The target is a DUF1905 domain-containing protein from Alphaproteobacteria.

Target sequence: MAEGFTFTARILRKEAFLPRYVVVKPEFVLGRTGSFAALVSLNGSAPFARTVHPWGKGSEAFFFNLTEPQCRKAGVDTGSVCEVRVEPLDR

Starting nanobody, numbered sequentially along the chain: QVQLQESGGGLVQPGGSLRLSCAASGSTISGHDIGWYRQAPGKQREPVAISTIGDDPYYAEPVKGRFTISRDNAQNKVYLQMNSLKPEDTAVYYCWLYERRTDLESWGQGTQVTVSS

Modelled complex:
């Protein structure tokens, strides 16, 4: 059963024209094989919906993207270290 | 390790079209950002069109409305449909794949596109 979980993460971005994203370590997504919908909160801010995606074949980690407004509303940006709360919506 | 092989480049007249293809091997393209950069003589390599996971594709301003990126996860390929080509589009086009988890980039060898009357 997937319960909500919390972890500390750095907001990543490879290039300015690509989306910001957060890595979800394998220990938080054990037993999952595909994308799932979740509510995400950053630093205790108002939650927002995201799809959490696997990294394809061979990868056990997942990730989700962040939009510019979501980052702005939470007061974070690329390189910020923040507390991330994820509440899966599929269970 | 991912290997990328481009095809579809060539010589075309202004206003013409070309379709570039990039075949990936060594890993699936699912879950990765993949797309195209280009480099014209004497210029820096620049992003052209990138298929991102979880978002709409990125397109550079000079190519918006003329180029379309697509991917075929089943065949492990990405395509760049280039319409209304202009001499300014002349460049070597490189396939590019980014593995977010490892922060590793993979590059193809490039395919030449020449737009000339």

All structures and binding outcomes here are computed predictions rather than experimental measurements.

## Design 1: positions 32 and 101

H32->Y/R101->V improves predicted binding. In CDR1, the histidine only grazed the target's W55, whereas tyrosine packs against both W55 and G56. In CDR3, valine keeps the arginine's contact with W55 and adds the target's A61. Both side chains plausibly suit this nonpolar patch, and the pair becomes the running best.

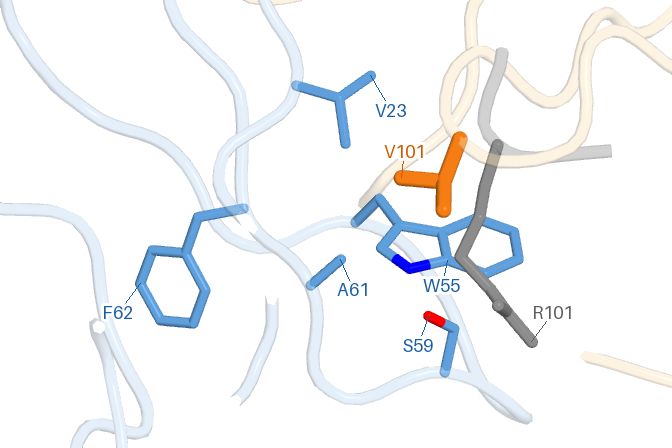
R101->V beside target V23, W55 and A61, with the old side chain gray, the new one orange and the target blue. Dashes in these pictures mark polar contacts in a single prediction; a bond that most other predictions lack is treated as absent in the text.

## Design 2: positions 55 and 103

With D55->E/D103->I, predicted affinity is higher. One extra methylene lets E55 in CDR2 form a salt bridge with the target's R50, hydrogen-bond to its N65 and pack on its P19. In CDR3, I103 makes only glancing contact, like the aspartate before it, so glutamate seems the likelier contributor. Both mutations carry forward.

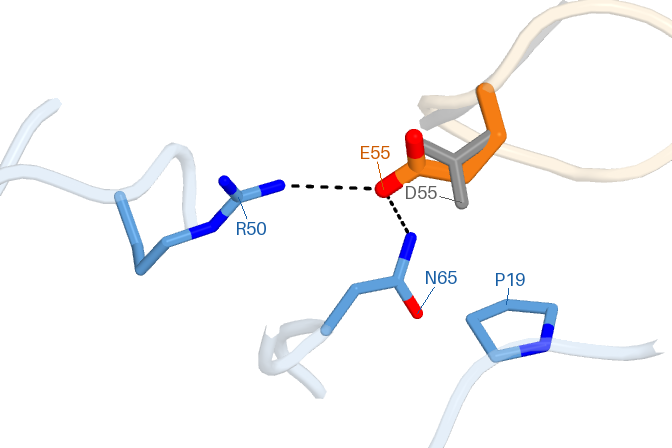
D55->E with target P19, R50 and N65.

## Design 3: positions 31, 55 and 98

G31->H/E55->D/Y98->W sharply reduces predicted binding. H31 in CDR1 gains contacts along the target's P54, W55 and G56, but the shorter D55 loses its links to target R50 and N65. In CDR3, W98 reaches target L18 while giving up the tyrosine's hydrogen bond to target Y21. The added packing apparently cannot offset the lost polar contacts.

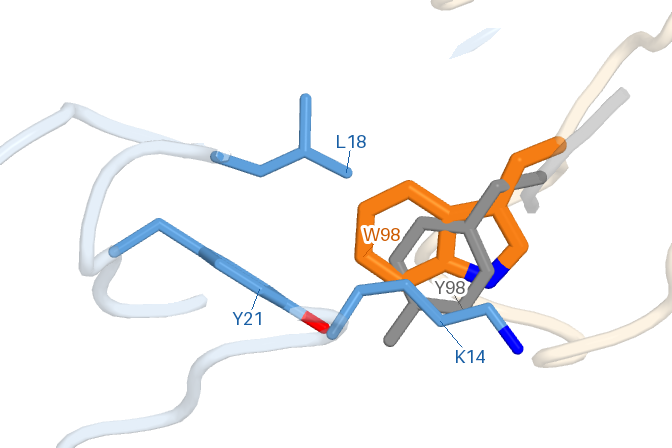
Y98->W among target K14, L18 and Y21.

## Design 4: positions 31 and 98

The predicted effect of G31->H/Y98->W is negative. H31 again lies against the target's P54 to G56, and W98 again lacks the hydrogen bond to target Y21. This design differs from the previous one only in keeping E55, and its smaller setback supports glutamate over aspartate. The running best stays design 2.

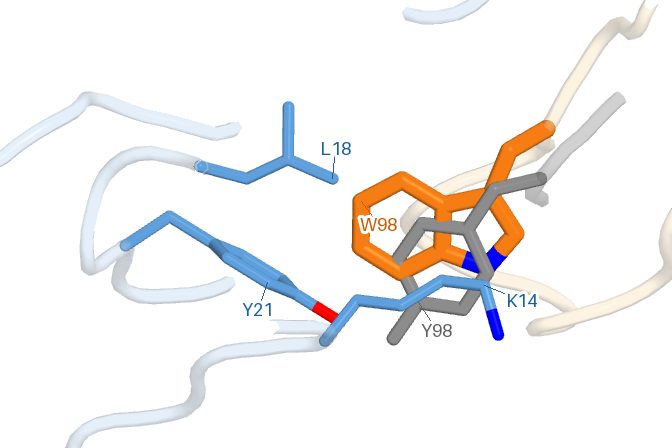
Y98->W with target K14, L18 and Y21.

## Design 5: positions 30, 32 and 98

Predicted affinity is far lower for S30->T/Y32->A/Y98->R, which has no reliable modelled pose. S30 was peripheral, but alanine removes the ring that rested on the target's W55 and G56. Arginine at 98 would bring positive charge near the target's K14, so lost packing and repulsion are both plausible causes.

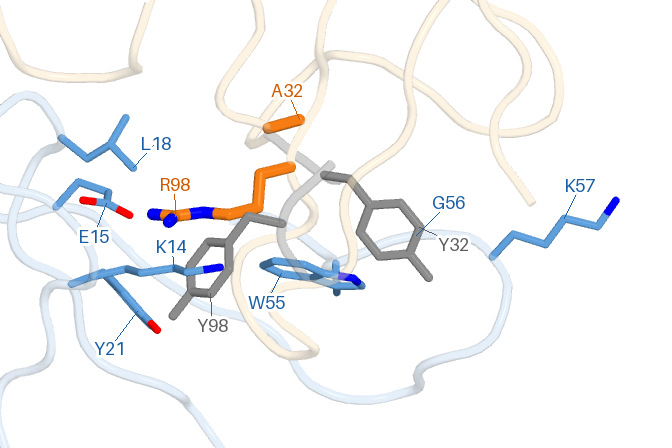
Y98->R and Y32->A with target K14, Y21, W55 and G56.

## Design 6: positions 98 and 103

Y98->W/I103->D leaves predicted binding essentially unchanged. Tryptophan once more trades the hydrogen bond to target Y21 for contact with target L18, while D103 forms a salt bridge with target K14 that isoleucine cannot. A loss and a gain may be cancelling. Neither mutation is kept.

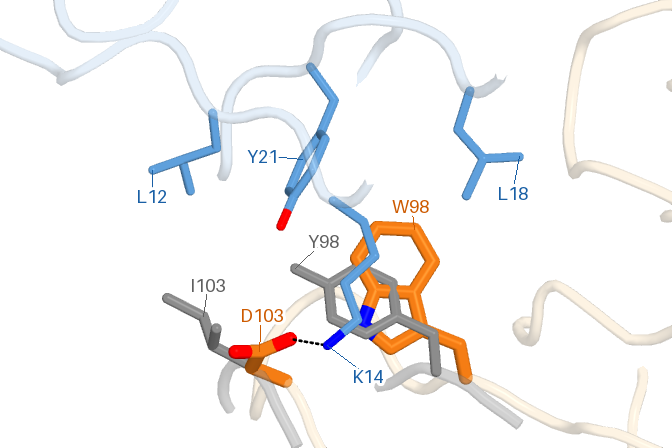
Y98->W and I103->D near target L12, K14, L18 and Y21.

## Design 7: positions 58 and 100

Y58->R/R100->Y has a strongly negative predicted effect, and no convincing complex emerges. In the running best, Y58 in CDR2 packs on the target's F17. R100 in CDR3 lies against target Y21 and F63, hydrogen-bonding to N65 and, through the backbone, to Y21. A rigid tyrosine probably struggles to copy that flexible reach, though either mutation could be responsible.

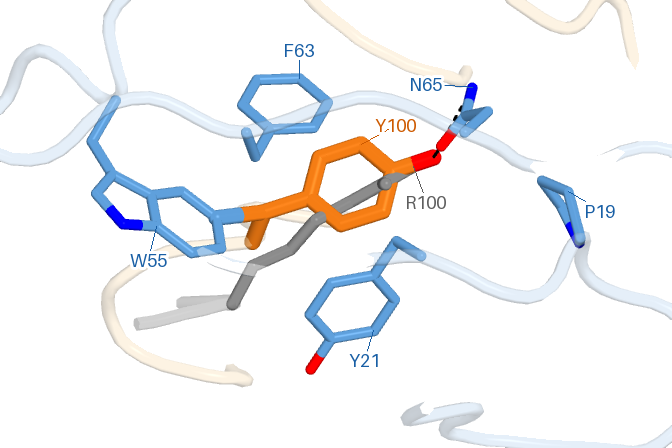
R100->Y with target Y21, F63 and N65.

## Design 8: positions 31 and 32

Predicted binding is reduced by G31->I/Y32->L. Isoleucine packs on the target's W55 and G56, which glycine only brushed, but leucine loses the tyrosine's hold on those same residues. Hydrophobicity alone seems insufficient at 32, where a flat ring may fit better.

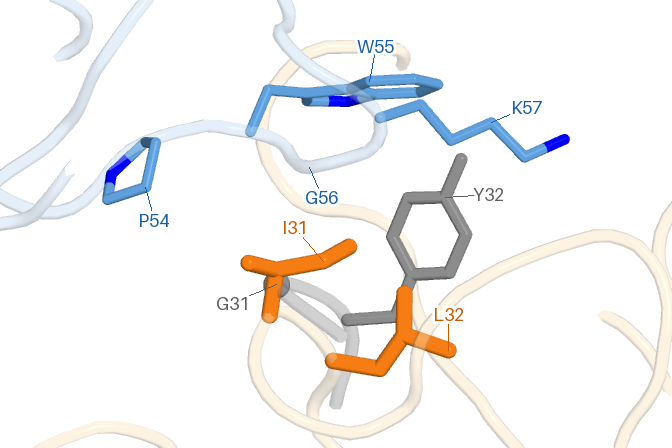
G31->I and Y32->L beside target P54, W55, G56 and K57.

## Design 9: positions 26, 32 and 101

G26->S/Y32->I/V101->L gives much lower predicted affinity. Position 26 in CDR1 has no lasting target contact before or after, and I32 disengages just as leucine did. L101 keeps the target's W55 but loses its V23 and A61, suggesting that compact valine fits this spot more closely.

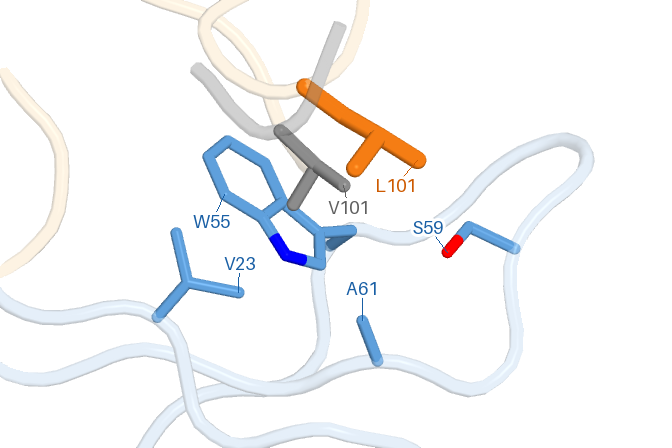
V101->L with target V23, W55 and A61.

## Design 10: positions 55 and 98

For E55->T/Y98->D, predicted binding is greatly reduced and the pose is uncertain. Threonine has neither the length nor the charge for a salt bridge with the target's R50. Aspartate might seem a match for target K14, but it removes the ring that packed against both K14 and Y21.

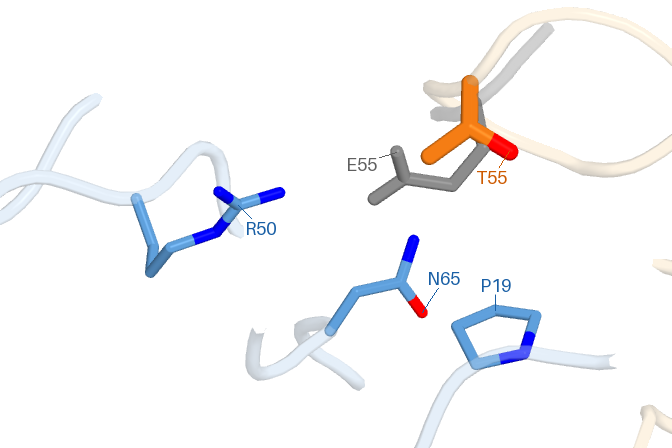
E55->T laid onto the earlier design's pose, with target P19, R50 and N65.

## Design 11: positions 55, 58 and 101

The predicted effect of E55->D/Y58->R/V101->P is strongly negative, with no dependable pose. The mutations shorten the acid facing target R50, replace the ring on target F17 and constrain the CDR3 backbone beside target W55. Any of these could hurt, and design 2 remains the running best.

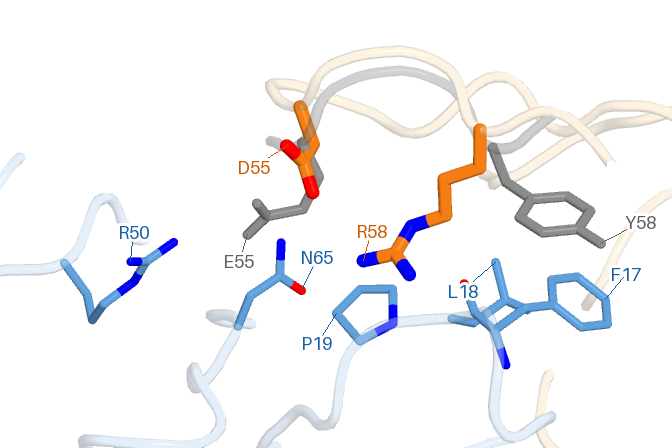
E55->D and Y58->R laid onto the earlier design's pose, with target F17, R50 and N65.

## Design 12: positions 31, 52 and 103

G31->H/T52->V/I103->N raises predicted affinity. H31 packs along the target's P54, W55 and G56. In CDR2, valine swaps threonine's hydroxyl for a methyl and settles against the nonpolar target residues L18 and P19, while N103 only skims target K14. H31 also appeared in designs that fared worse, so it cannot take the credit alone. All three mutations join the running best.

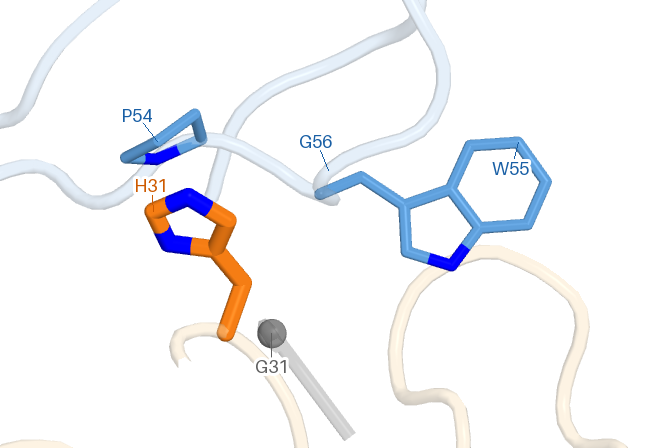
G31->H with target P54, W55 and G56.

## Design 13: positions 54 and 105

With G54->P/E105->G, predicted binding is markedly reduced. The CDR2 proline gains contact with the target's H53, but the neighboring binder residue E55 stops packing on target N65. Glycine at 105 in CDR3 erases both the packing and the salt bridge with target K14. That lost charge pair is a likely cost, and proline may also strain its loop.

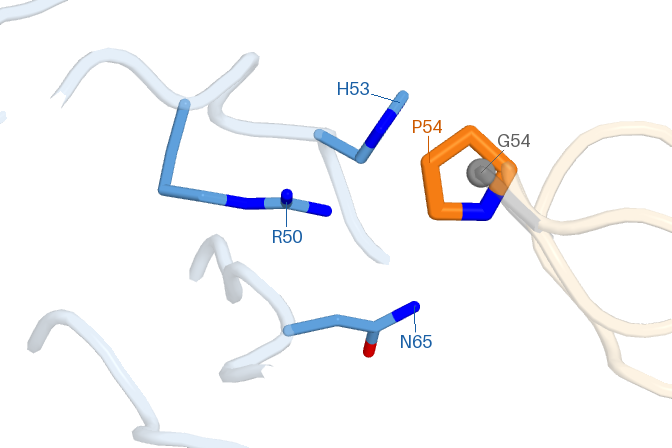
G54->P near target R50, H53 and N65.

## Design 14: positions 33 and 58

Predicted affinity is much lower with D33->G/Y58->M. Methionine keeps the target's F17 and adds its P19, but the pose shifts and the binder's H31 leaves target P54, W55 and G56. D33 in CDR1 had only slight contact with target L18, so direct contacts explain little here. Glycine may loosen the loop.

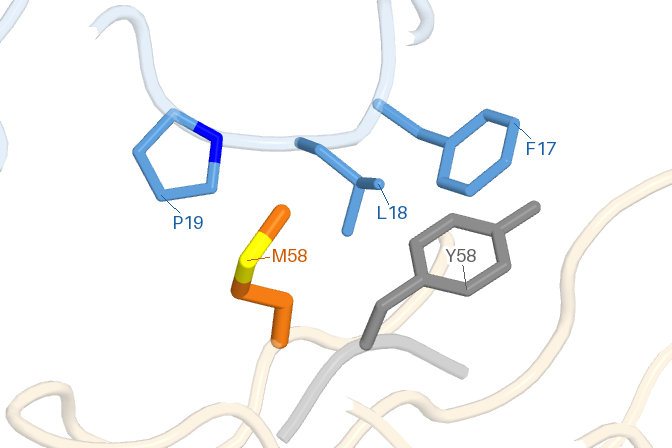
Y58->M with target F17, L18 and P19.

## Design 15: positions 58, 100 and 102

Y58->F/R100->L/T102->W strongly reduces predicted binding and yields no trustworthy pose. F58 retains an aromatic ring, but leucine cannot supply the arginine's hydrogen bond to target N65. In CDR3, tryptophan also adds considerable bulk where T102 rested on the target's W55, which may cause crowding.

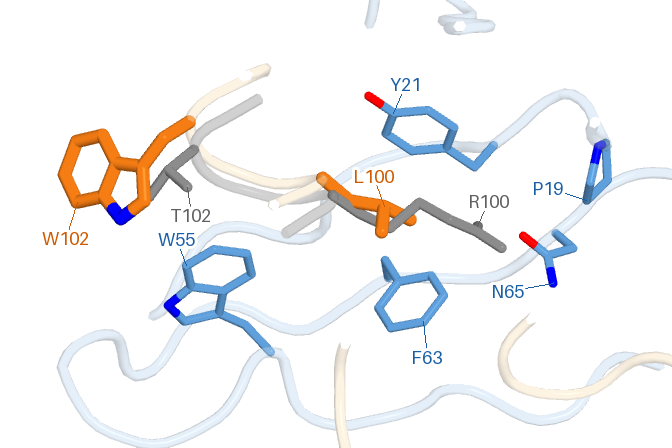
R100->L and T102->W with target Y21, W55, F63 and N65.

## Design 16: positions 32 and 58

Predicted binding holds about steady with Y32->F/Y58->F. F32 still packs on the target's W55 and adds its K57, while F58 stays on target F17. The rings appear to matter more than their hydroxyls, which also points to the CDR3 mutations as the trouble in design 15. The running best is unchanged.

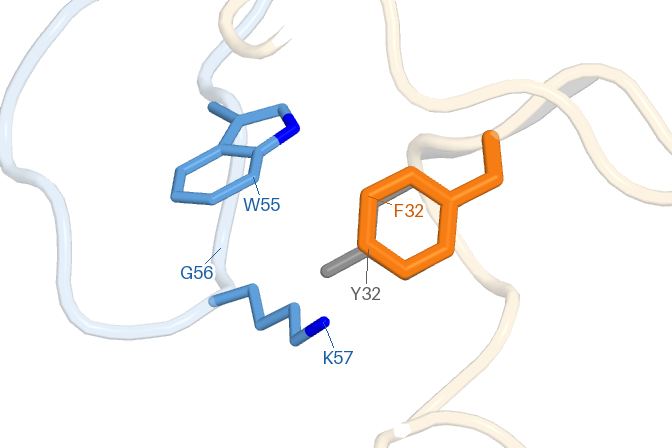
Y32->F beside target W55, G56 and K57.

## What the predictions favor

The best overall is design 12, with a confidently modelled interface and far higher predicted affinity than the start. It carries G31->H/H32->Y/T52->V/D55->E/R101->V/D103->N.

Final sequence: QVQLQESGGGLVQPGGSLRLSCAASGSTISHYDIGWYRQAPGKQREPVAISVIGEDPYYAEPVKGRFTISRDNAQNKVYLQMNSLKPEDTAVYYCWLYERVTNLESWGQGTQVTVSS

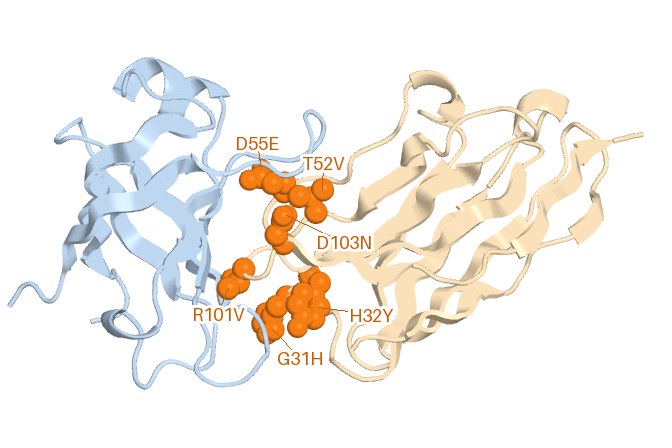
The final complex, with the target pale blue, the binder pale orange and side chains that differ from the start as orange spheres.

The predictions favor surrounding the target's W55 with the binder's H31, an aromatic ring at 32, compact V101 and T102. The target's F17, L18 and P19 take nonpolar partners: P47, I50, V52 and tyrosine or phenylalanine at 58. The binder's I53 covers target H53 and F63.

Polar contacts complete the modelled interface. The binder's E55 reaches target R50 and N65, R100 bonds to target Y21 and N65, Y98 bonds to target Y21, and E105 pairs with target K14. Position 103 appears more forgiving.

Most mutations were tested in combination, but the pattern argues against shortening E55, replacing R100, removing the charge at 105 or putting nonaromatic side chains at 32, 58 or 98. Extra bulk at 101 or 102, proline at 54 or 101 and glycine at 33 also appear only in designs with much lower predicted affinity.